Interviewer: The target is a prophage protein, with this sequence: MKDLTLKFADRADFSAFMESIGYYDDESMQGDILIDVIGNVYKETGELTEDGEPVCVKEDGYFVNVRIINDAKKSSIFDKYAIVVEHQLRGWM

The starting nanobody, numbered sequentially rather than by an antibody scheme, is: QVQLQESGGGLVQAGDSLRLSCAASGRGFRLYSMGWFRQAPGKEREFVAGINSIDGSTHYADFVKGRFTISRDNVKNTVYLQMNSLKPEDTAVYYCAATLSRIDLNREELYEYWGQGTQVTVSS

Predicted complex (target, then binder):
């Protein structure tokens, strides 16, 4: 079992990639590779608005978590998009 | 990948019940978490209910207060919203939507596919 964080340019980039690997037509692949779209990620700047709310900025990219159930060898199809994260954006719960 | 079509809307009296349906066609319905949103005139579209693609867990907006129930039938590729004890403030266009997100089902921007909506009008 291997967990990856992927970064795409935008939703269209993600959609085109998933279509290119035939994900939606392959039930075996769907069972071996679980998708959780995070989407846009926002980071606090450390500043506050006049109302005391945190000021946030959008991180560049469109983010997707992937869980590969069986085999790290399948992770290579994601190499172009995989990133190293210091903190997991969210868990598989 | 999927096309969504809502049905079952109409004009009802306060206190009545109504069941909305959302028929899905296309590939991979079972992969998608499904959500219902609504938009009243002059207001922003808001989350109503969502159902997870994997474990079928459900999530509701606070205003629902147990009055609505979301369910899905993966054989018929259909999602339902059972709406009980309807109030005039429930008057809105109701939209069905699909996302590959597994958690944050109330985040409208995560939903990739949307139906055209069905009108629900509740008179007092």

All structures and binding outcomes here are computed, not measured.

Which better describes the p.Leu100Pro variant in CDR3: a stronger predicted binder than the starting design, or a weaker one?

Designer: A far weaker one, by prediction. Leu100 rests against the target's Phe14, Ile35 and Val37, while the proline variant has no reliable bound arrangement. Proline has less hydrophobic reach, restricts the backbone and lacks an amide hydrogen, any of which could unsettle the loop. The starting design stays as the baseline.

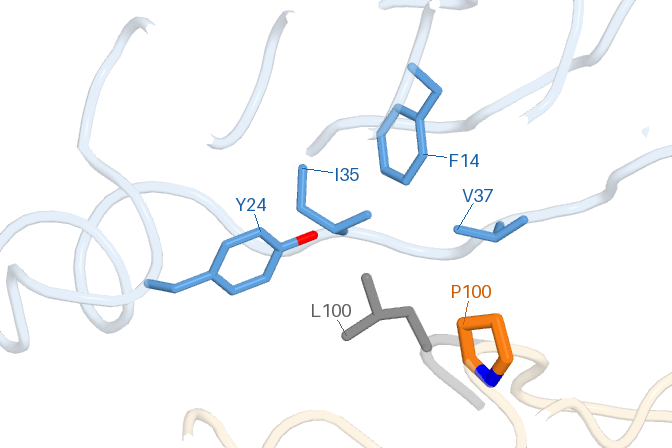
The p.Leu100Pro site with target Phe14, Tyr24, Ile35 and Val37, showing the old side chain in gray, the new in orange and target residues in blue. Dashes in these pictures mark polar contacts in a single prediction; a bond that most other predictions lack is treated as absent in the text.

Interviewer: With p.Ile103Tyr, also in CDR3, would you expect stronger or weaker binding?

Designer: Stronger, in the prediction. Isoleucine touches the target's Arg90, whereas tyrosine lies against both Arg90 and Asp36. The binder's Ser101 also settles against target Val37. A flat ring with a polar tip probably suits this charged surface. This becomes the baseline.

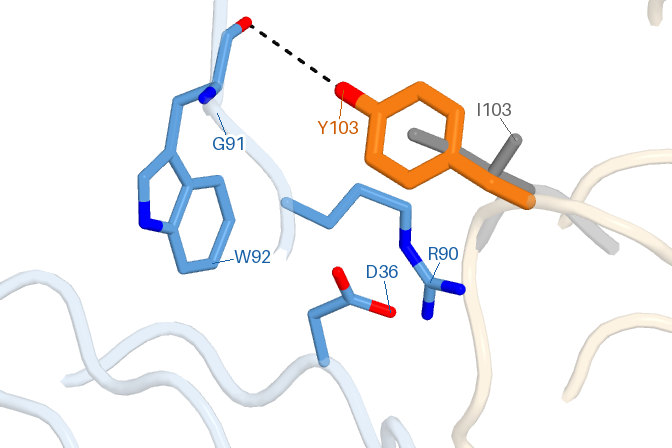
The p.Ile103Tyr swap beside target Asp36, Arg90, Gly91 and Trp92.

Interviewer: Would p.Glu109Asp, further along CDR3, be predicted to outcompete the baseline?

Designer: Plausibly not; they look evenly matched. The shorter acid loses a hydrogen bond to the target's Asn40 but keeps the charge and the backbone bond to target Arg11. That Asn40 bond seems dispensable here. The baseline keeps Glu109.

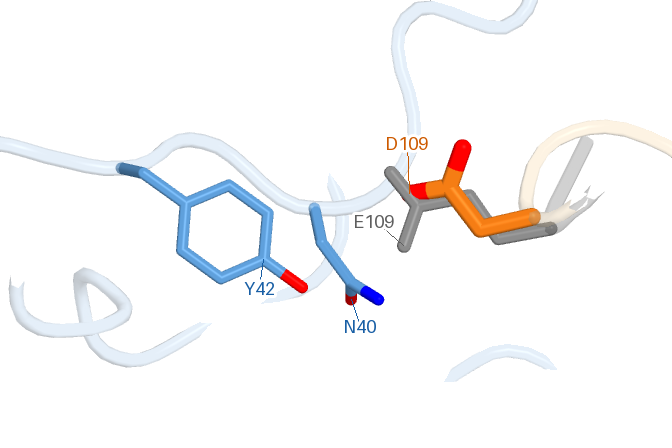
The p.Glu109Asp swap near target Asn40 and Tyr42.

Interviewer: Take p.Arg27Lys and p.Leu31Tyr in CDR1, with p.Tyr103Trp and p.Glu112Asp in CDR3. Is that a stronger or weaker predicted binder?

Designer: A weaker one, as modelled. Lys27 loses arginine's salt bridges to the target's Glu19 and Asp25. Tyr31 leaves target Tyr23 and Tyr24, touching Gln30 and Gly31. Trp103 exchanges target Asp36 for Met93, and Asp112 trades a hydrogen bond to target Ser15 for a salt bridge to Arg11. The CDR1 losses may matter, but no swap can be singled out, and none is kept.

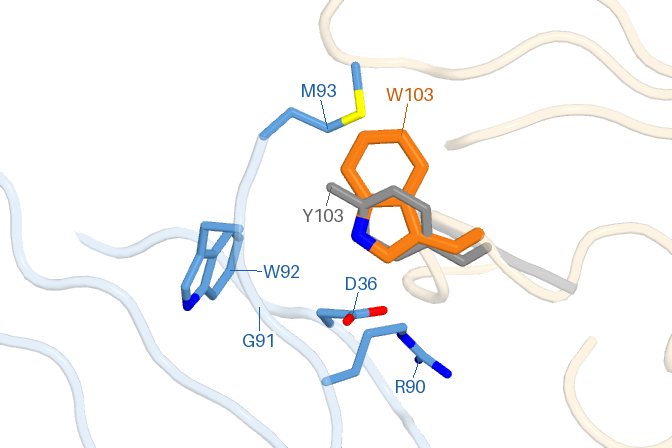
The p.Tyr103Trp swap with target Asp36, Arg90, Gly91, Trp92 and Met93.

Interviewer: If p.Ser101Lys is made in CDR3, is the expected binding stronger or weaker?

Designer: Much weaker, in the model. Ser101 nestles against the target's Val37, hydrogen-bonding to its backbone and to Arg90. With lysine, no dependable complex emerges. The long side chain probably lacks room, and it would bring positive charge near Arg90. Serine stays.

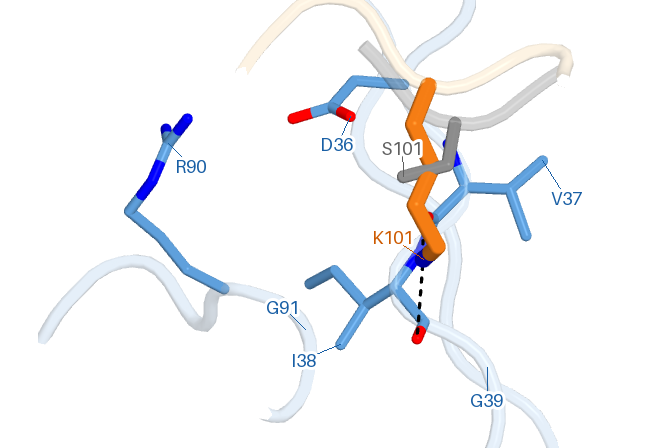
The p.Ser101Lys site among target Asp36, Val37, Ile38, Gly39, Arg90 and Gly91.

Interviewer: Would the uncharged p.Ser101Trp be expected to outcompete the baseline?

Designer: No, it is predicted to lose badly. Again the model finds no convincing placement. Tryptophan replaces the hydroxyl that bonds to target Val37 and Arg90 with a large ring system, so bulk, even without charge, seems to be a problem. The baseline is unchanged.

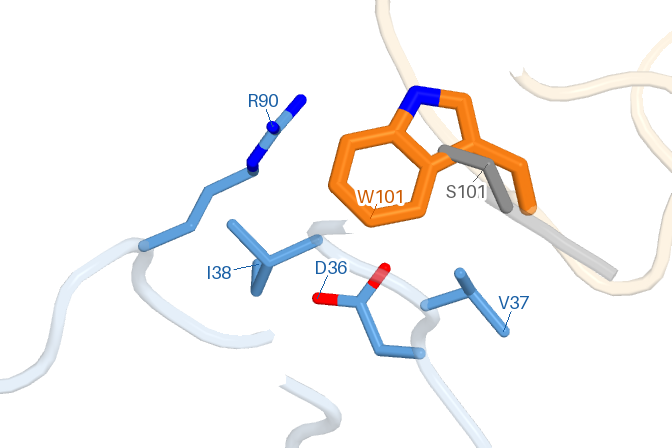
The p.Ser101Trp site beside target Asp36, Val37, Ile38 and Arg90.

Interviewer: Consider p.Tyr32Phe in CDR1, p.Ser57Arg in CDR2, and p.Thr99Ser and p.Glu109Asp in CDR3. Stronger or weaker, by prediction?

Designer: A stronger predicted binder. Phe32 sits against the target's Tyr24, which tyrosine only grazes. Asp109 now lies against target Asn40 and bonds to its backbone, while its own backbone switches from target Arg11 to Tyr62. The binder's Glu108 picks up a backbone bond to Arg11, though Arg27 loses its bridge to target Glu19. Positions 57 and 99 have no lasting target contact before or after.

Since p.Glu109Asp alone makes little difference, the gain presumably needs at least one of the other swaps. All four enter the baseline.

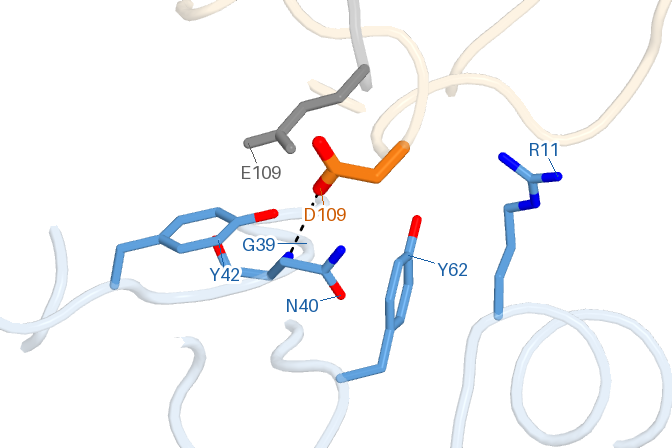
The p.Glu109Asp swap with target Arg11, Gly39, Asn40, Tyr42 and Tyr62.

Interviewer: With p.Leu100Asn, would you call the modelled result stronger or weaker?

Designer: Far weaker, as computed. Asparagine keeps the contact with target Ile35 and the backbone pairing with Val37, but loses Phe14 and replaces packing against Tyr24 with a hydrogen bond. The binder's Glu112 also loses its bonds to target Ser15 and Tyr24. A polar amide seems a poor substitute in this hydrophobic patch, even with a bonding partner. Leucine stays.

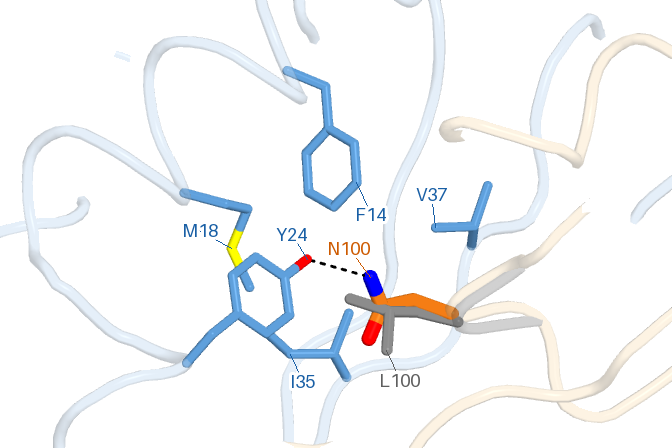
The p.Leu100Asn swap among target Phe14, Met18, Tyr24, Ile35 and Val37.

Interviewer: Would p.Tyr111Leu, in CDR3, outcompete the baseline in the prediction?

Designer: No, it is expected to lose by a wide margin. Both residues make the same backbone bond to the target's Arg11. Elsewhere, the binder's Glu112 loses its bond to target Tyr24 and Ser101 gains one to target Arg90. These contacts don't explain the drop; perhaps the ring supports the loop's own shape. Tyr111 is retained.

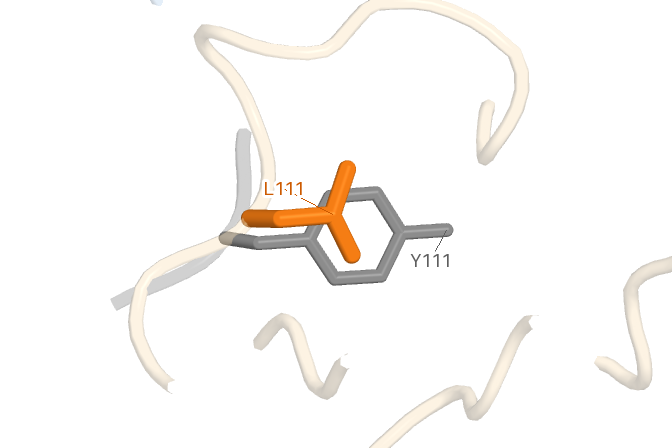
The p.Tyr111Leu swap, with no target residue close enough to be drawn.

Interviewer: Which describes p.Leu31Phe in CDR1: a stronger predicted binder or a weaker one?

Designer: A much weaker one, by prediction. Leu31 fits against the target's Tyr23 and Gln30, but phenylalanine yields no trustworthy bound structure. Both are hydrophobic, so shape is the likely issue, consistent with tyrosine's shift away from Tyr23 earlier. The baseline keeps leucine.

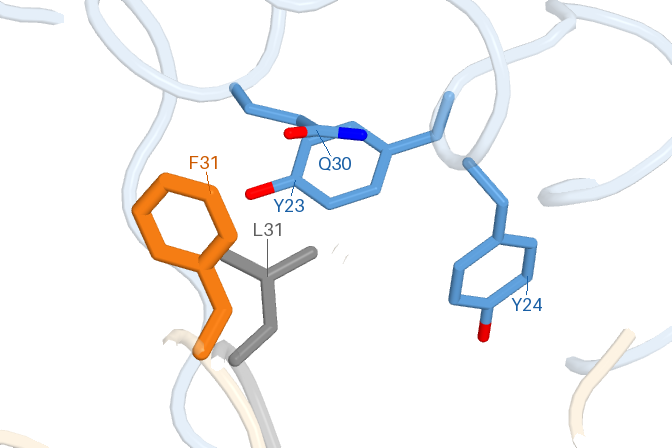
The p.Leu31Phe site near target Tyr23, Tyr24 and Gln30.

Interviewer: If p.Ser101Trp is made on the present baseline, is predicted binding stronger or weaker?

Designer: Far weaker again, in the model. Serine still touches target Val37 and bonds to its backbone, and tryptophan still gives no credible complex. The intervening swaps apparently open no extra room, so serine remains.

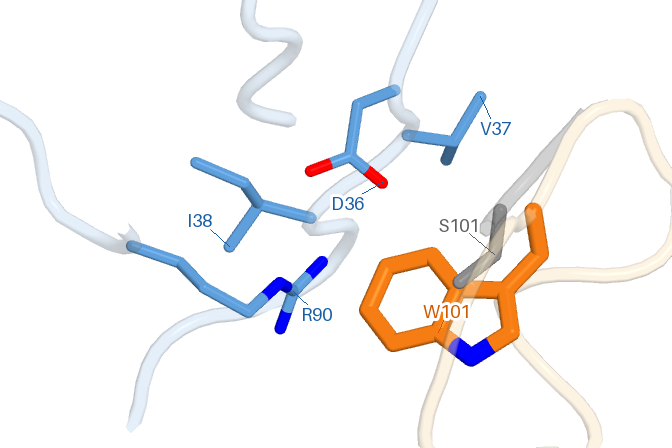
The p.Ser101Trp site on this baseline, with target Asp36, Val37, Ile38 and Arg90.

Interviewer: Would p.Glu112Leu be predicted to outcompete the baseline?

Designer: Yes, plausibly it would. Glutamate touches the target's Phe14 and hydrogen-bonds to Ser15 and Tyr24. Leucine gives up those bonds and lies against Phe14 and Arg11, while the binder's Tyr113 takes over bonding to Ser15. Covering an aromatic ring with leucine probably costs less than stripping water from a carboxylate. This is the new baseline.

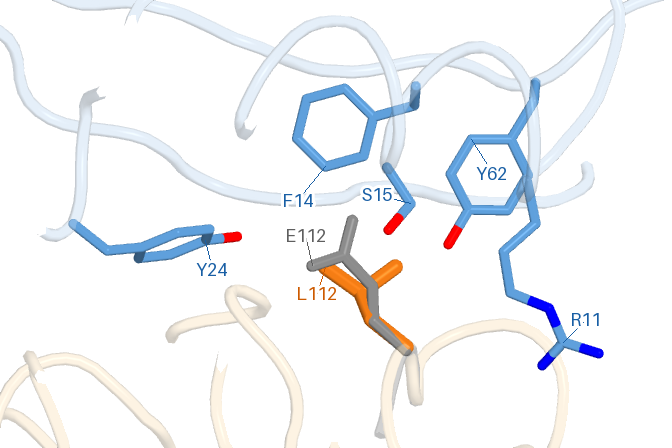
The p.Glu112Leu swap with target Arg11, Phe14, Ser15, Tyr24 and Tyr62.

Interviewer: Now p.Tyr103Ile, p.Asp109Trp, p.Leu110Thr and p.Leu112Thr, all in CDR3. A stronger or weaker predicted binder?

Designer: A far weaker one, as modelled. Ile103 keeps target Arg90 but loses Asp36 and Met93, undoing an earlier gain. Trp109 spreads over target Gly39, Asn40 and Tyr42 but drops the bond to Asn40's backbone. Thr110, like leucine, only brushes the target, and Thr112 adds a bond to target Tyr62.

Meanwhile, the binder's Leu100 and Ser101 both lose their bonds to the target's Val37 backbone, and Leu100 leaves Phe14. That disturbance may outweigh the new contacts, though I can't assign it to one swap. None is carried forward.

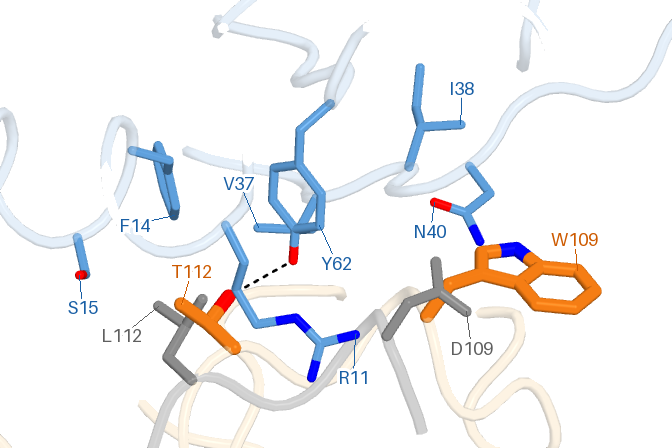
The p.Asp109Trp and p.Leu112Thr swaps with target Arg11, Phe14, Ser15, Val37, Ile38, Asn40 and Tyr62.

Interviewer: With p.Arg30Lys in CDR1, plus p.Arg102Tyr, p.Leu110Gln and p.Tyr113Phe in CDR3, would you expect stronger or weaker binding?

Designer: Much weaker, by prediction. Lys30 loses a marginal contact with target Gln30. Tyr102 keeps arginine's contacts with target Ile35, Asp36 and Trp92 and adds a bond to Ile35's backbone, while Gln110 gains one to Ile38's. But Phe113, lacking a hydroxyl, loses the bonds to target Ser15 and Glu19 and rests against Tyr24. The binder's Leu31 and Leu100 also lose target Tyr23 and Phe14, respectively. The swaps' effects can't be separated, and the baseline stands.

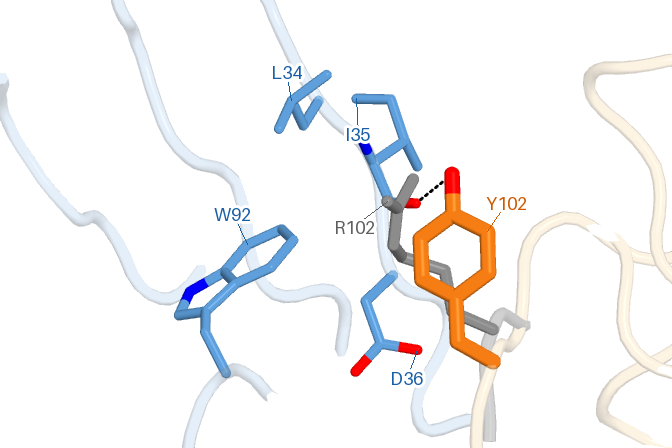
The p.Arg102Tyr swap beside target Leu34, Ile35, Asp36 and Trp92.

Interviewer: Would p.Ser101Thr be expected to outcompete the baseline?

Designer: No, it is predicted to fall far behind. Threonine keeps serine's contacts with target Val37 and adds hydrogen bonds to Asp36 and Arg90, but the neighboring Leu100 loses its backbone pairing with Val37. Even an extra methyl may nudge the loop out of place, which fits the crowding inferred for lysine and tryptophan. Serine stays.

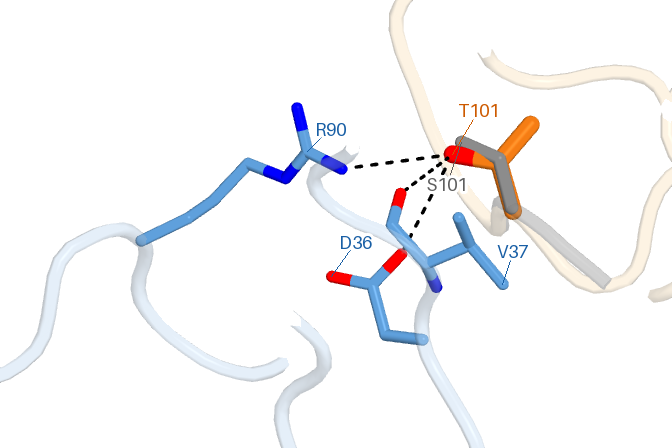
The p.Ser101Thr swap with target Asp36, Val37 and Arg90.

Interviewer: And p.Asp109Lys: a stronger predicted binder, or a weaker one?

Designer: A far weaker one, as computed. Lysine keeps the backbone bond to target Tyr62 and adds one to Arg11, but loses aspartate's hold on Asn40. The binder's Leu100 again loses its pairing with target Val37. Positive charge near Arg11 may be unwelcome, and the loop appears to shift. Aspartate is kept.

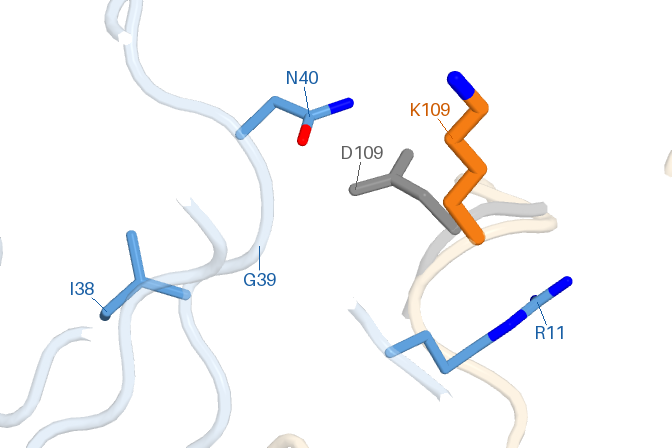
The p.Asp109Lys swap near target Arg11, Ile38, Gly39 and Asn40.

Interviewer: Which design is best overall?

Designer: The one carrying p.Tyr32Phe, p.Ser57Arg, p.Thr99Ser, p.Ile103Tyr, p.Glu109Asp and p.Glu112Leu. It has a confidently modelled interface and is predicted to bind far better than the start. Its sequence is: QVQLQESGGGLVQAGDSLRLSCAASGRGFRLFSMGWFRQAPGKEREFVAGINSIDGRTHYADFVKGRFTISRDNVKNTVYLQMNSLKPEDTAVYYCAASLSRYDLNREDLYLYWGQGTQVTVSS

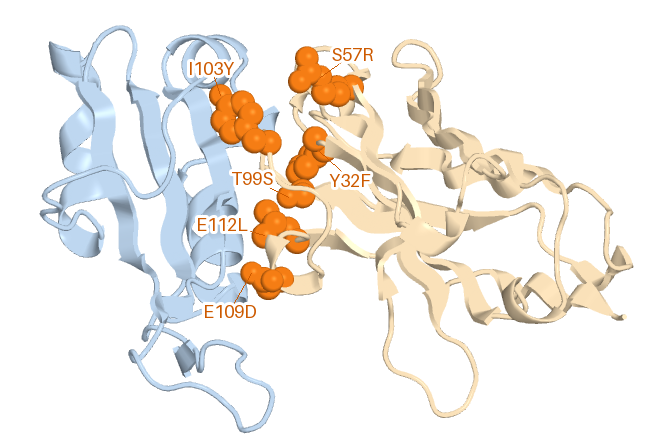
The whole final complex, with the target in pale blue, the binder in pale orange and side chains that differ from the start as orange spheres.

Interviewer: What does this target want from a binder?

Designer: The predictions favor a CDR3 held closely against the target's Ile35 to Val37 strand, with leucine at binder position 100 and a small serine at 101 preserving the bonds to Val37's backbone. Leucines at 100 and 112 cover target Phe14, and Tyr103 spans target Asp36, Arg90 and Met93. They also favor an acid at 109 near target Asn40, tyrosine at 111, and leucine at 31 against target Tyr23.

Other modelled contacts are not tested in isolation: the binder's Arg27 and Asp104 form salt bridges to target Asp25 and Arg90, Phe32 meets target Tyr24, Arg102 lies along the strand, Arg107 bonds to the backbone of target Ile38 and Asn40, and Tyr113 bonds to target Ser15 and Glu19.

The predictions argue against proline or asparagine at 100, anything larger than serine at 101, an aromatic ring at 31, leucine at 111 and lysine at 109. Extra hydrogen bonds do not appear to compensate for lost hydrophobic packing or broken backbone pairing.